The target is a bacterial Roadblock/LAMTOR2 domain-containing protein.

Target sequence: MDENVLATVRRLPGVRSAHLLTPLTSVAGLGDLEASQLSLLSALVGALGQASEGTGVGALSEAMIEGLNGSIVARSLGEDIGAIVVTEAKANLGLIRLELRKLPRSSP

Starting nanobody, numbered sequentially rather than by an antibody scheme: EVQLVESGGGQVETGGSLRLSCQASGSTSSVLNYAWFRQRPGKEREFVATINSLDGSTTYGSSVKGRFTISRDNAKSTVYLQMNSLKPEDTAVYYCYAQRLFKGSWGQGTQVTVSS

Predicted complex (target, then binder):
């Protein structure tokens, strides 16, 4: 998947960075996150997916972490690929999530 | 896709031991976590144990901690559940589970029956 798919999301107001996320390690991200932070987020997404399936909620499609100084939004773009967006505190999360839903999915 | 095949289920007396196996095939290099779940009669499916594919760290459900051990053999693409000190309440269908980033795969389940 081409990193250019995130260009529109990166330009949205309040977006600090956006990255593609893969199962083991995301090495070549665009933005401020380090590889170790992306690896941690990949592991967290995997754990959330397991919990979601185990409780009957189903396959994980989107997760959001809200902190005092911003948010992290994770959205599936396919079975083994997702988008990670880091935002400022006052970002329009509704718009960001809407734009993420428009992104192409990695098909089977 | 990841395919999972469980084996090792059966009948055992209280206090006994049993070892379940789960053979994984397909896109196994993208699996982040393997886990065992179980469904007891009349109950919802519940978490038993999980093992992280990268660092091997494990987590257990409170009802099995200290009695069950999850482990993995990378060379054989196999996940194990060693069950010791079995109790009648451990009677359930046990399911192997593999989580890729956004996709989970379930095995068919294997029955474990613990008699008094």
């Amino acid at each position: 998947m081409d990193e250019n798919v995130l260009a529109t999301v990166r330009r949205l107001p309040g977006v600090r960075s956006a990255h593609l996320l893969t199962p083991l390690t995301s090495v070549a991200g665009l933005g401020d996150l380090e590889a170790s932070q992306l690896s941690l987020l990949s592991a967290l997404v995997g754990a959330l997916g397991q919990a979601s399936e185990g409780t009957g909620v189903g396959a994980l499609s989107e997760a959001m972490i809200e902190g005092l100084n911003g948010s992290i939004v994770a959205r599936s773009l396919g079975e083994d690929i997702g988008a990670i967006v880091v935002t400022e505190a006052k970002a329009n999360l509704g718009l960001i999530r809407l734009e993420l839903r428009k992104l192409p999915r990695s098909s089977p | 896709e990841v395919q999972l095949v469980e084996s090792g289920g059966g009948q055992v007396e209280t206090g006994g031991s049993l070892r379940l196996s789960c053979q994984a095939s397909g896109s196994t290099s993208s699996v982040l976590n393997y886990a065992w779940f179980r469904q007891r009669p009349g109950k919802e499916r519940e978490f038993v144990a999980t093992i992280n594919s990268l660092d091997g760290s494990t987590t257990y459900g409170s009802s099995v901690k200290g009695r069950f051990t999850i482990s993995r053999d990378n060379a054989k693409s196999t996940v194990y559940l060693q069950m010791n000190s079995l109790k009648p309440e451990d009677t359930a269908v046990y399911y192997c589970y593999a989580q890729r980033l956004f996709k989970g795969s379930w095995g068919q389940g294997t029955q474990v029956t613990v008699s008094s």

All structures and binding effects described here are computed predictions, not laboratory measurements.

## Mutant 1

Q: What does glutamine in place of Leu32 do in the binder's CDR1?

A: It scores about level with the parent sequence, which is kept. Like leucine, glutamine rests against target Pro23, and it adds hydrogen bonding to target Ser42. Elsewhere, backbone hydrogen bonds form to target Leu60 and Glu53, while binder Arg100 and Phe102 lose contacts with target Glu79. The gains and losses may cancel.

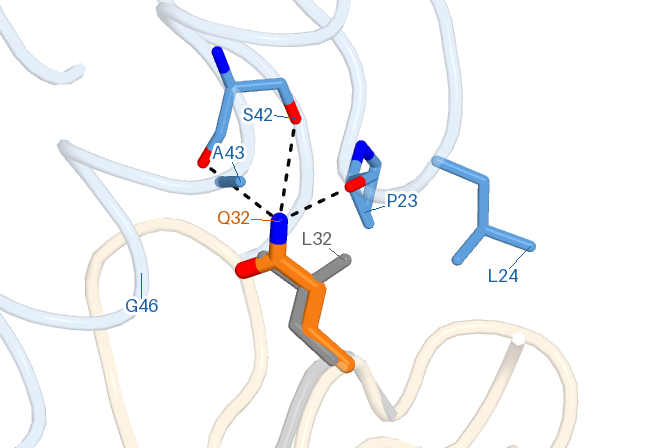
Glutamine (orange) in place of Leu32 (gray), with target residues in blue, including Pro23 and Ser42. Throughout, dashed lines are the polar contacts of just the one model drawn; the text goes by what most predictions agree on, which may be fewer bonds.

## Mutant 2

Q: What about glutamine in place of Ser30, glutamate in place of Leu32, serine in place of Thr50 and histidine in place of Phe102, spanning all three CDRs?

A: The mutant scores far below the parent sequence and cannot be placed reliably on the target. Binder Phe102 normally nestles among target Val45, Leu60, Ile81 and their neighbors. The more polar histidine may suit that greasy site poorly, though the other mutations could contribute.

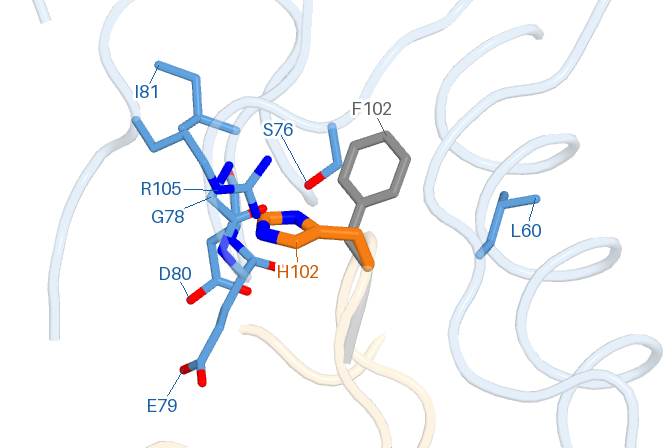
Histidine in place of Phe102, overlaid on the parent pose near target Leu60, Ser76 and Ile81.

## Mutant 3

Q: How does the binder fare with methionine in place of Leu32, aspartate in place of Ala35, isoleucine in place of Thr50 and isoleucine in place of Arg100?

A: It is predicted to bind far worse, and no dependable complex emerges. In the parent sequence, CDR3's Arg100 forms salt bridges with target Glu79 and Asp80, and CDR2's Thr50 hydrogen-bonds to target Gln50. An isoleucine side chain can do neither, a plausible cost that cannot be separated from the CDR1 changes.

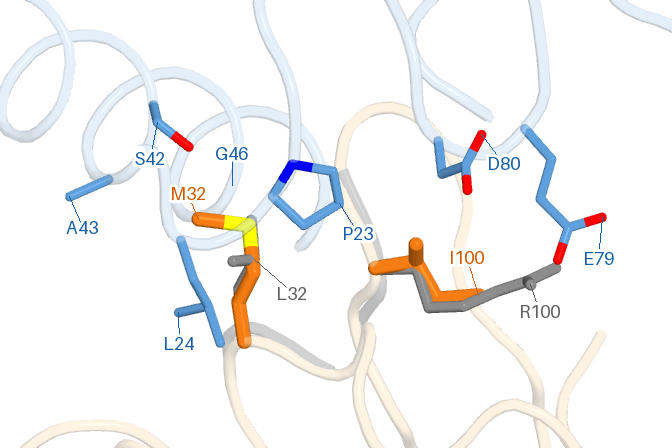
Methionine in place of Leu32 and isoleucine in place of Arg100, with target Pro23, Glu79 and Asp80.

## Mutant 4

Q: What follows from isoleucine in place of Ser30, isoleucine in place of Val31, asparagine in place of Ser53 and glutamine in place of Leu101?

A: This mutant outperforms the parent sequence in silico and replaces it, carrying all four mutations forward. In CDR3, Gln101 gives up leucine's packing against target Thr22, Val45 and Ile81, stays against Leu21 and Asp80, and hydrogen-bonds to target Ser42, including its backbone. An amide suits such a partner because it both donates and accepts hydrogen bonds.

In CDR1, the larger Ile30 keeps serine's contact with target Pro23 and also reaches Asp80. Binder positions 31 and 53 make no lasting contact before or after. That points toward positions 101 and 30, without isolating either.

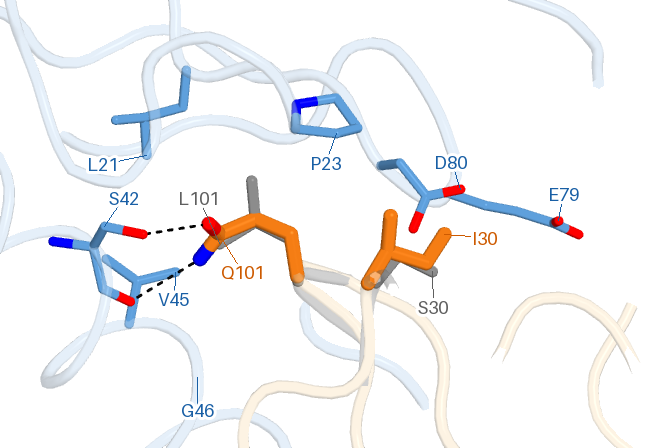
Glutamine in place of Leu101 and isoleucine in place of Ser30, with target Leu21, Pro23, Ser42 and Asp80.

## Mutant 5

Q: On this new background, what does glutamine in place of Leu32 do?

A: It is expected to hurt badly. Binder Leu32 now only grazes target Ser42 and Gly46, yet the mutant has no trustworthy bound position. Those faint contacts do not explain the drop. The same mutation is neutral in the starting sequence, so its effect depends on the rest of the binder.

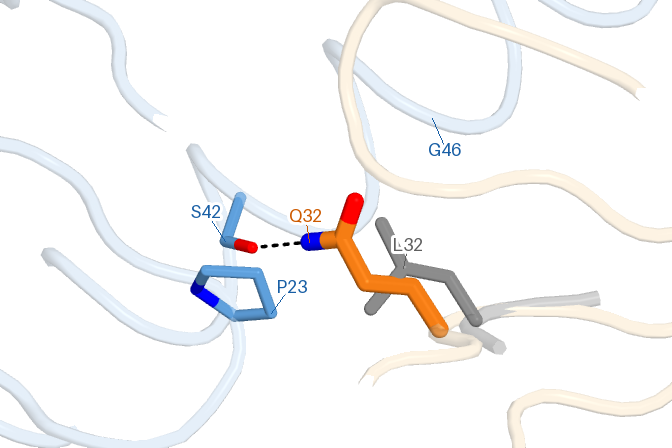
Glutamine in place of Leu32, with target Pro23, Ser42 and Gly46.

## Mutant 6

Q: What happens with serine in place of Tyr34 in CDR1, plus lysine in place of Tyr97, arginine in place of Phe102 and serine in place of Gly104 in CDR3?

A: The mutant greatly underperforms in silico, leaving its placement uncertain. It loses the Tyr97 ring that lies against target Gln50 and Glu53, and puts a charge where Phe102 meets hydrophobic target residues. Burying a charge is usually costly, although any of these mutations may share the blame.

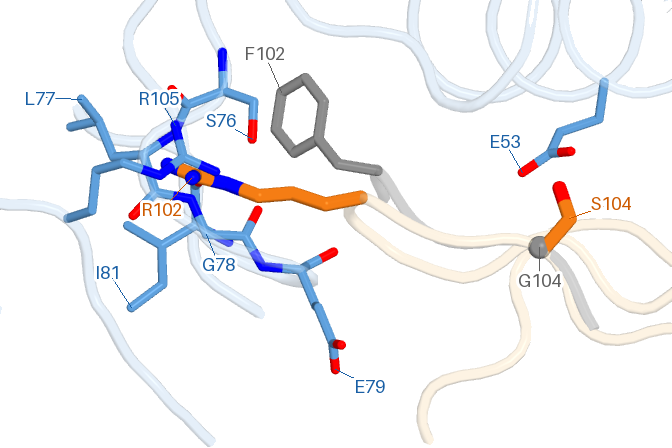
Arginine in place of Phe102 and serine in place of Gly104, overlaid on the parent pose near target Glu53, Glu79 and Ile81.

## Mutant 7

Q: Does phenylalanine in place of Tyr34, alone in CDR1, make a difference?

A: Predicted binding is essentially unchanged, and the parent sequence stays. Tyrosine only brushes target Gln50, and phenylalanine makes no persistent contact, so the hydroxyl appears dispensable.

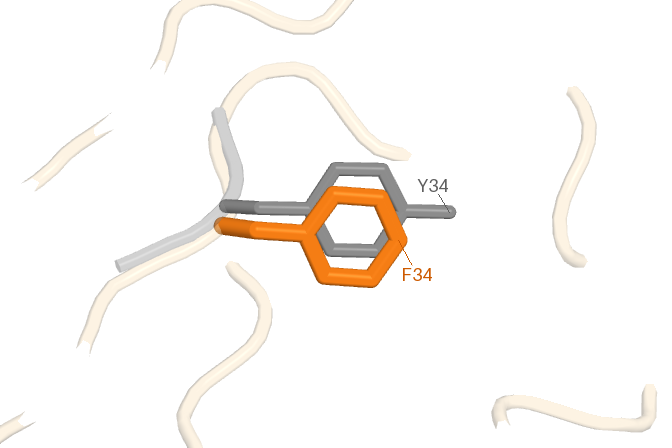
Phenylalanine in place of Tyr34, with no target residue near enough to draw.

## Mutant 8

Q: What comes of valine in place of Ile30, glutamate in place of Tyr97, asparagine in place of Gln101 and leucine in place of Phe102?

A: Together they score far below the parent sequence, with no convincing docked structure. Glutamate at binder position 97 could repel target Glu53, the shorter asparagine may not reach target Ser42, and leucine may underfill the phenylalanine's site. This mutant cannot distinguish among these explanations.

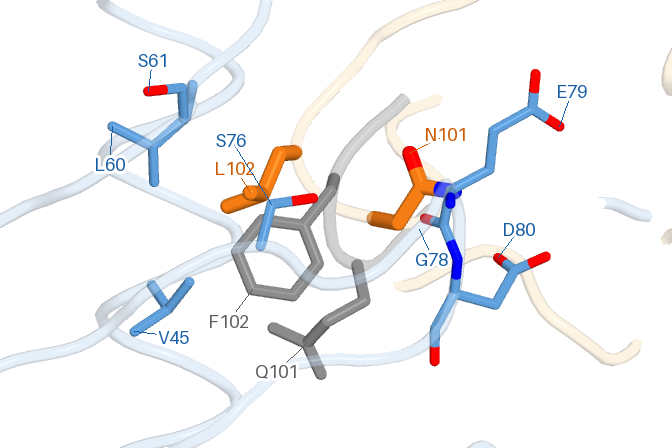
Leucine in place of Phe102 and asparagine in place of Gln101, overlaid on the parent pose near target Val45, Leu60 and Asp80.

## Mutant 9

Q: Suppose CDR1 has proline in place of Leu32 and glycine in place of Ala35, while CDR3 has leucine in place of Gln99 and tyrosine in place of Arg100. What then?

A: Much weaker binding is predicted, and the complex is poorly defined. Binder Gln99 ordinarily lies over Gly46 and Gly49 of a target helix and hydrogen-bonds to the backbone of target Gln50. Losing its amide or the charge of Arg100 could matter, as could proline and glycine reshaping CDR1.

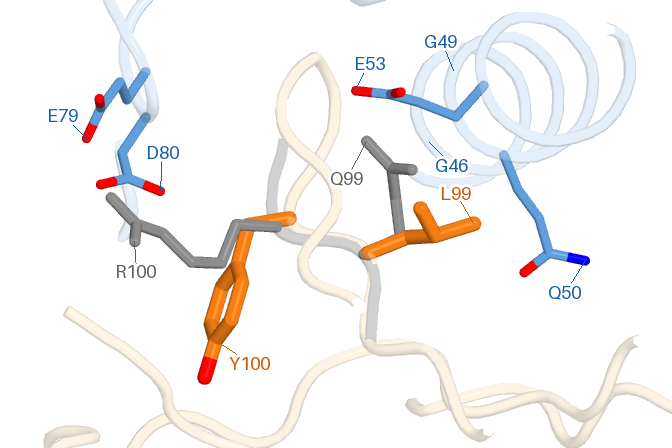
Leucine in place of Gln99 and tyrosine in place of Arg100, overlaid on the parent pose near target Gln50, Glu79 and Asp80.

## Mutant 10

Q: How about tyrosine in place of Asn33, leucine in place of Asn52, tryptophan in place of Tyr97 and asparagine in place of Phe102?

A: The combination underperforms by a wide margin in silico and yields no reliable binding geometry. Binder Asn33 and Asn52 only skim the target, whereas Phe102 is extensively packed. A small, polar asparagine there is a natural suspect, but the bulkier residues at positions 33 and 97 might also crowd the target helix.

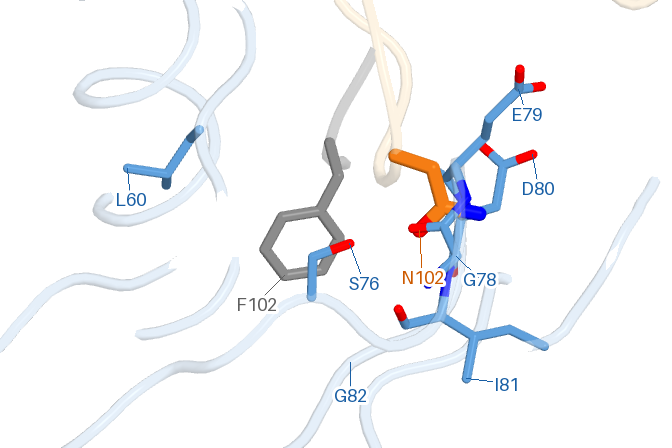
Asparagine in place of Phe102, overlaid on the parent pose near target Leu60, Ser76 and Ile81.

## Mutant 11

Q: What is the effect of asparagine in place of Gly104 in CDR3?

A: This single mutation is expected to hurt severely, and where the mutant would sit is unclear. Gly104 has only a glancing contact with target Glu53, too little to account for the result. The loop may need glycine's small size or its unusual range of backbone angles.

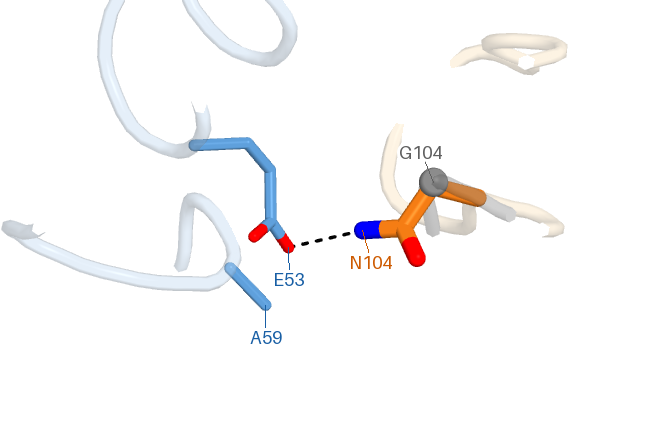
Asparagine in place of Gly104, with target Glu53 and Ala59.

## Mutant 12

Q: Where do serine in place of Leu32, leucine in place of Thr50, isoleucine in place of Tyr97 and serine in place of Lys103 leave the binder?

A: It scores far below the parent sequence, without a credible bound arrangement. Binder Thr50 and Tyr97 both engage target Gln50, so that residue loses a hydroxyl partner and a flat ring at once. Binder Lys103 also no longer offers a positive charge beside target Glu79. Any of these losses could contribute.

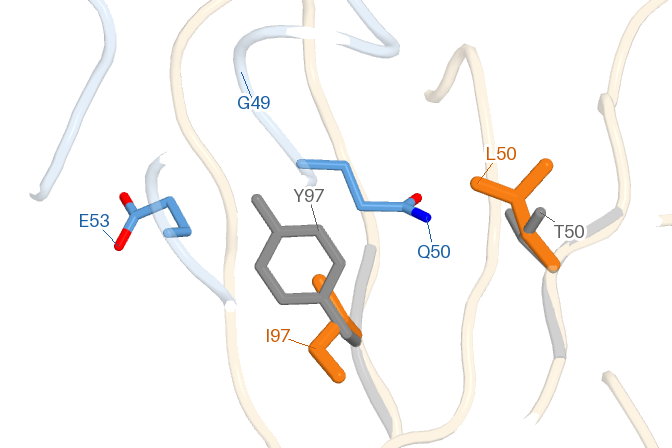
Isoleucine in place of Tyr97 and leucine in place of Thr50, overlaid on the parent pose near target Gly49, Gln50 and Glu53.

## Mutant 13

Q: What is the effect of phenylalanine in place of Tyr97 in CDR3?

A: The mutant is predicted to bind better and becomes the parent sequence. The ring still lies against target Gln50 and Glu53, and the backbone of binder Gly104 gains a hydrogen bond to that same glutamate. Removing the hydroxyl may let target Glu53 settle closer to the loop while preserving the aromatic packing.

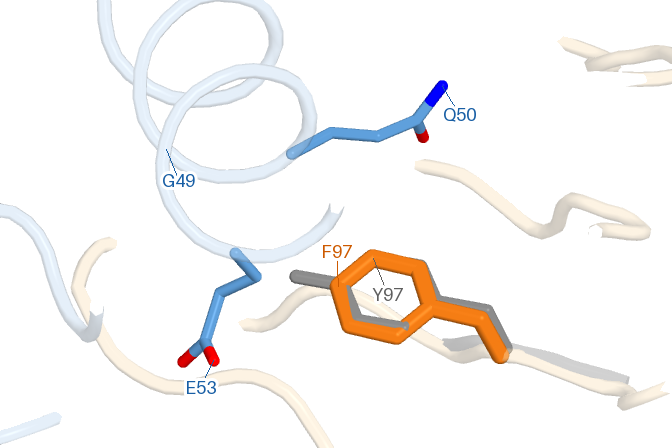
Phenylalanine in place of Tyr97, with target Gly49, Gln50 and Glu53.

## Mutant 14

Q: What if serine in place of Ile30, asparagine in place of Leu32 and glycine in place of Asn33, all in CDR1, accompany leucine in place of Gln101?

A: The mutant underperforms sharply in silico, and its position on the target is unresolved. Leucine cannot reproduce the amide's hydrogen bonds to target Ser42, and serine offers target Pro23 less surface. Yet the starting binder docks with both Ser30 and Leu101, so the changes at positions 32 and 33, or the combination, probably matter too.

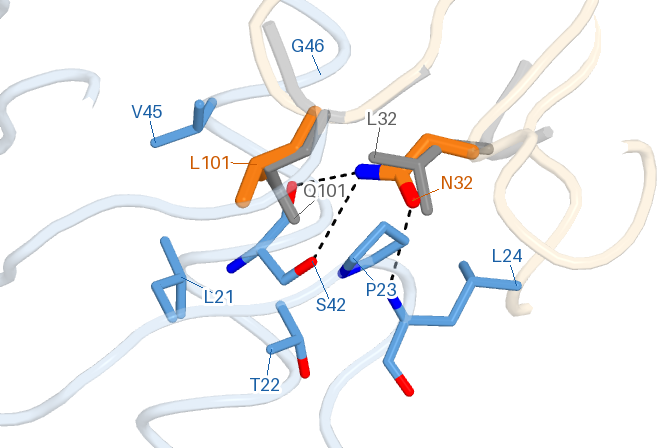
Leucine in place of Gln101 and asparagine in place of Leu32, with target Leu21, Pro23 and Ser42.

## Mutant 15

Q: How does tyrosine in place of Gln101 fare in CDR3?

A: It scores far below the parent sequence. The ring contacts target Leu21, Thr22 and Ser42, but glutamine's hydrogen bonds to Ser42 and its contact with Asp80 are gone. Target Glu79 also loses its salt bridge with binder Arg100 and its backbone hydrogen bond with binder Phe102, which now touches target Ala74. The bulky ring seems to displace the neighboring stretch of CDR3.

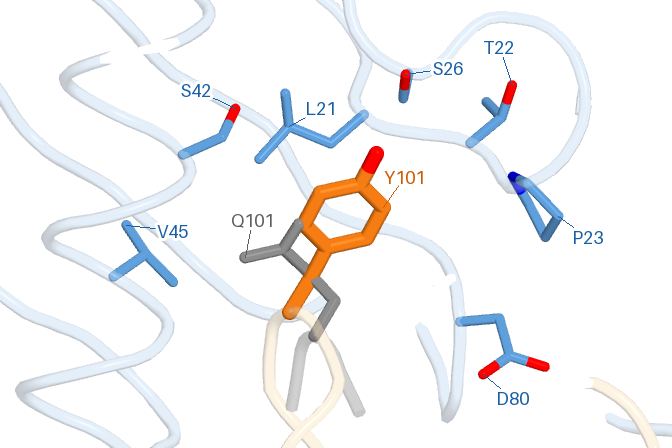
Tyrosine in place of Gln101, with target Leu21, Thr22, Ser42 and Asp80.

## Mutant 16

Q: What results from tyrosine in place of Ser29, leucine in place of Asn33, leucine in place of Gln99 and isoleucine in place of Gln101?

A: Binding is predicted to be far worse, with no well-defined complex. The two CDR1 positions have little or no target contact in the parent sequence, while the CDR3 glutamines hydrogen-bond to target Gln50 and Ser42. Trading both amides for hydrocarbon is a plausible cause, though not an isolated one.

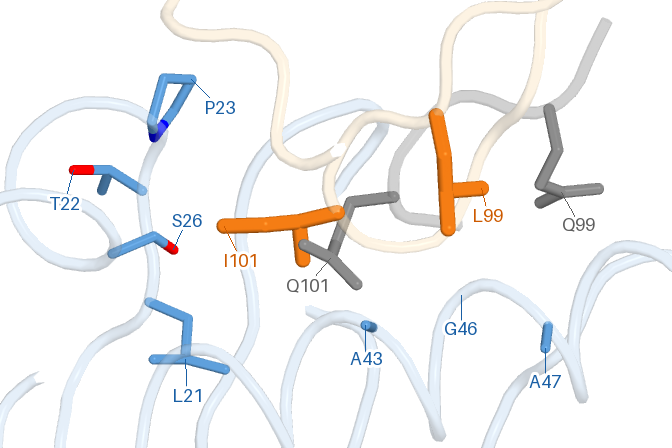
Isoleucine in place of Gln101 and leucine in place of Gln99, with target Leu21, Pro23 and Gly46.

## The resulting design

Mutant 13 is the best overall and scores far above the starting nanobody, with a predicted interface of moderate confidence. It carries Ile30, Ile31, Asn53 and Gln101 from mutant 4, together with Phe97.

Final sequence: EVQLVESGGGQVETGGSLRLSCQASGSTSIILNYAWFRQRPGKEREFVATINNLDGSTTYGSSVKGRFTISRDNAKSTVYLQMNSLKPEDTAVYYCFAQRQFKGSWGQGTQVTVSS

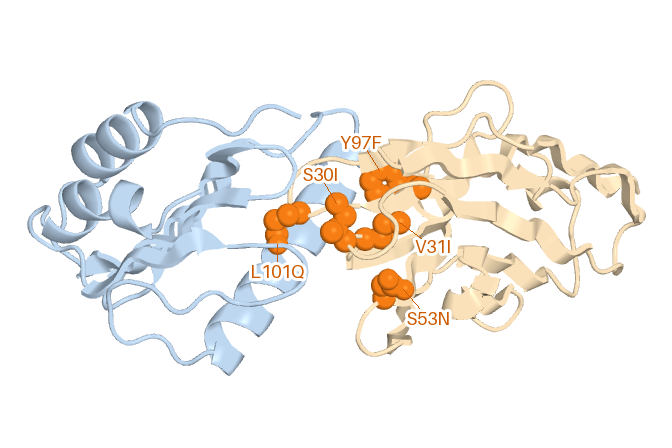
The final complex, with the target pale blue, the binder pale orange and side chains that differ from the start as orange spheres.

The predictions favor an interface carried by CDR3. Binder Phe102 supplies a hydrophobic ring among target Val45, Leu60 and Ile81, and pairs its backbone with that of target Glu79. Binder Arg100 brings a positive charge to target Glu79 and Asp80, with binder Lys103 alongside. Glutamines at binder positions 99 and 101 provide hydrogen bonds to target Gln50 and Ser42, respectively.

Against the target helix bearing Gln50 and Glu53, the favored binder has phenylalanine rather than tyrosine at 97, glycine at 104 and a hydrogen-bonding threonine at 50, supported by the framework rings of Phe37 and Trp106. Binder Ile30 covers target Pro23.

Single mutations argue against tyrosine at 101, asparagine at 104 and, once mutant 4's changes are present, glutamine at 32. The predictions also disfavor replacing binder Thr50, Gln99, Arg100 or Phe102, but that advice is less certain because those residues change only in combination with others.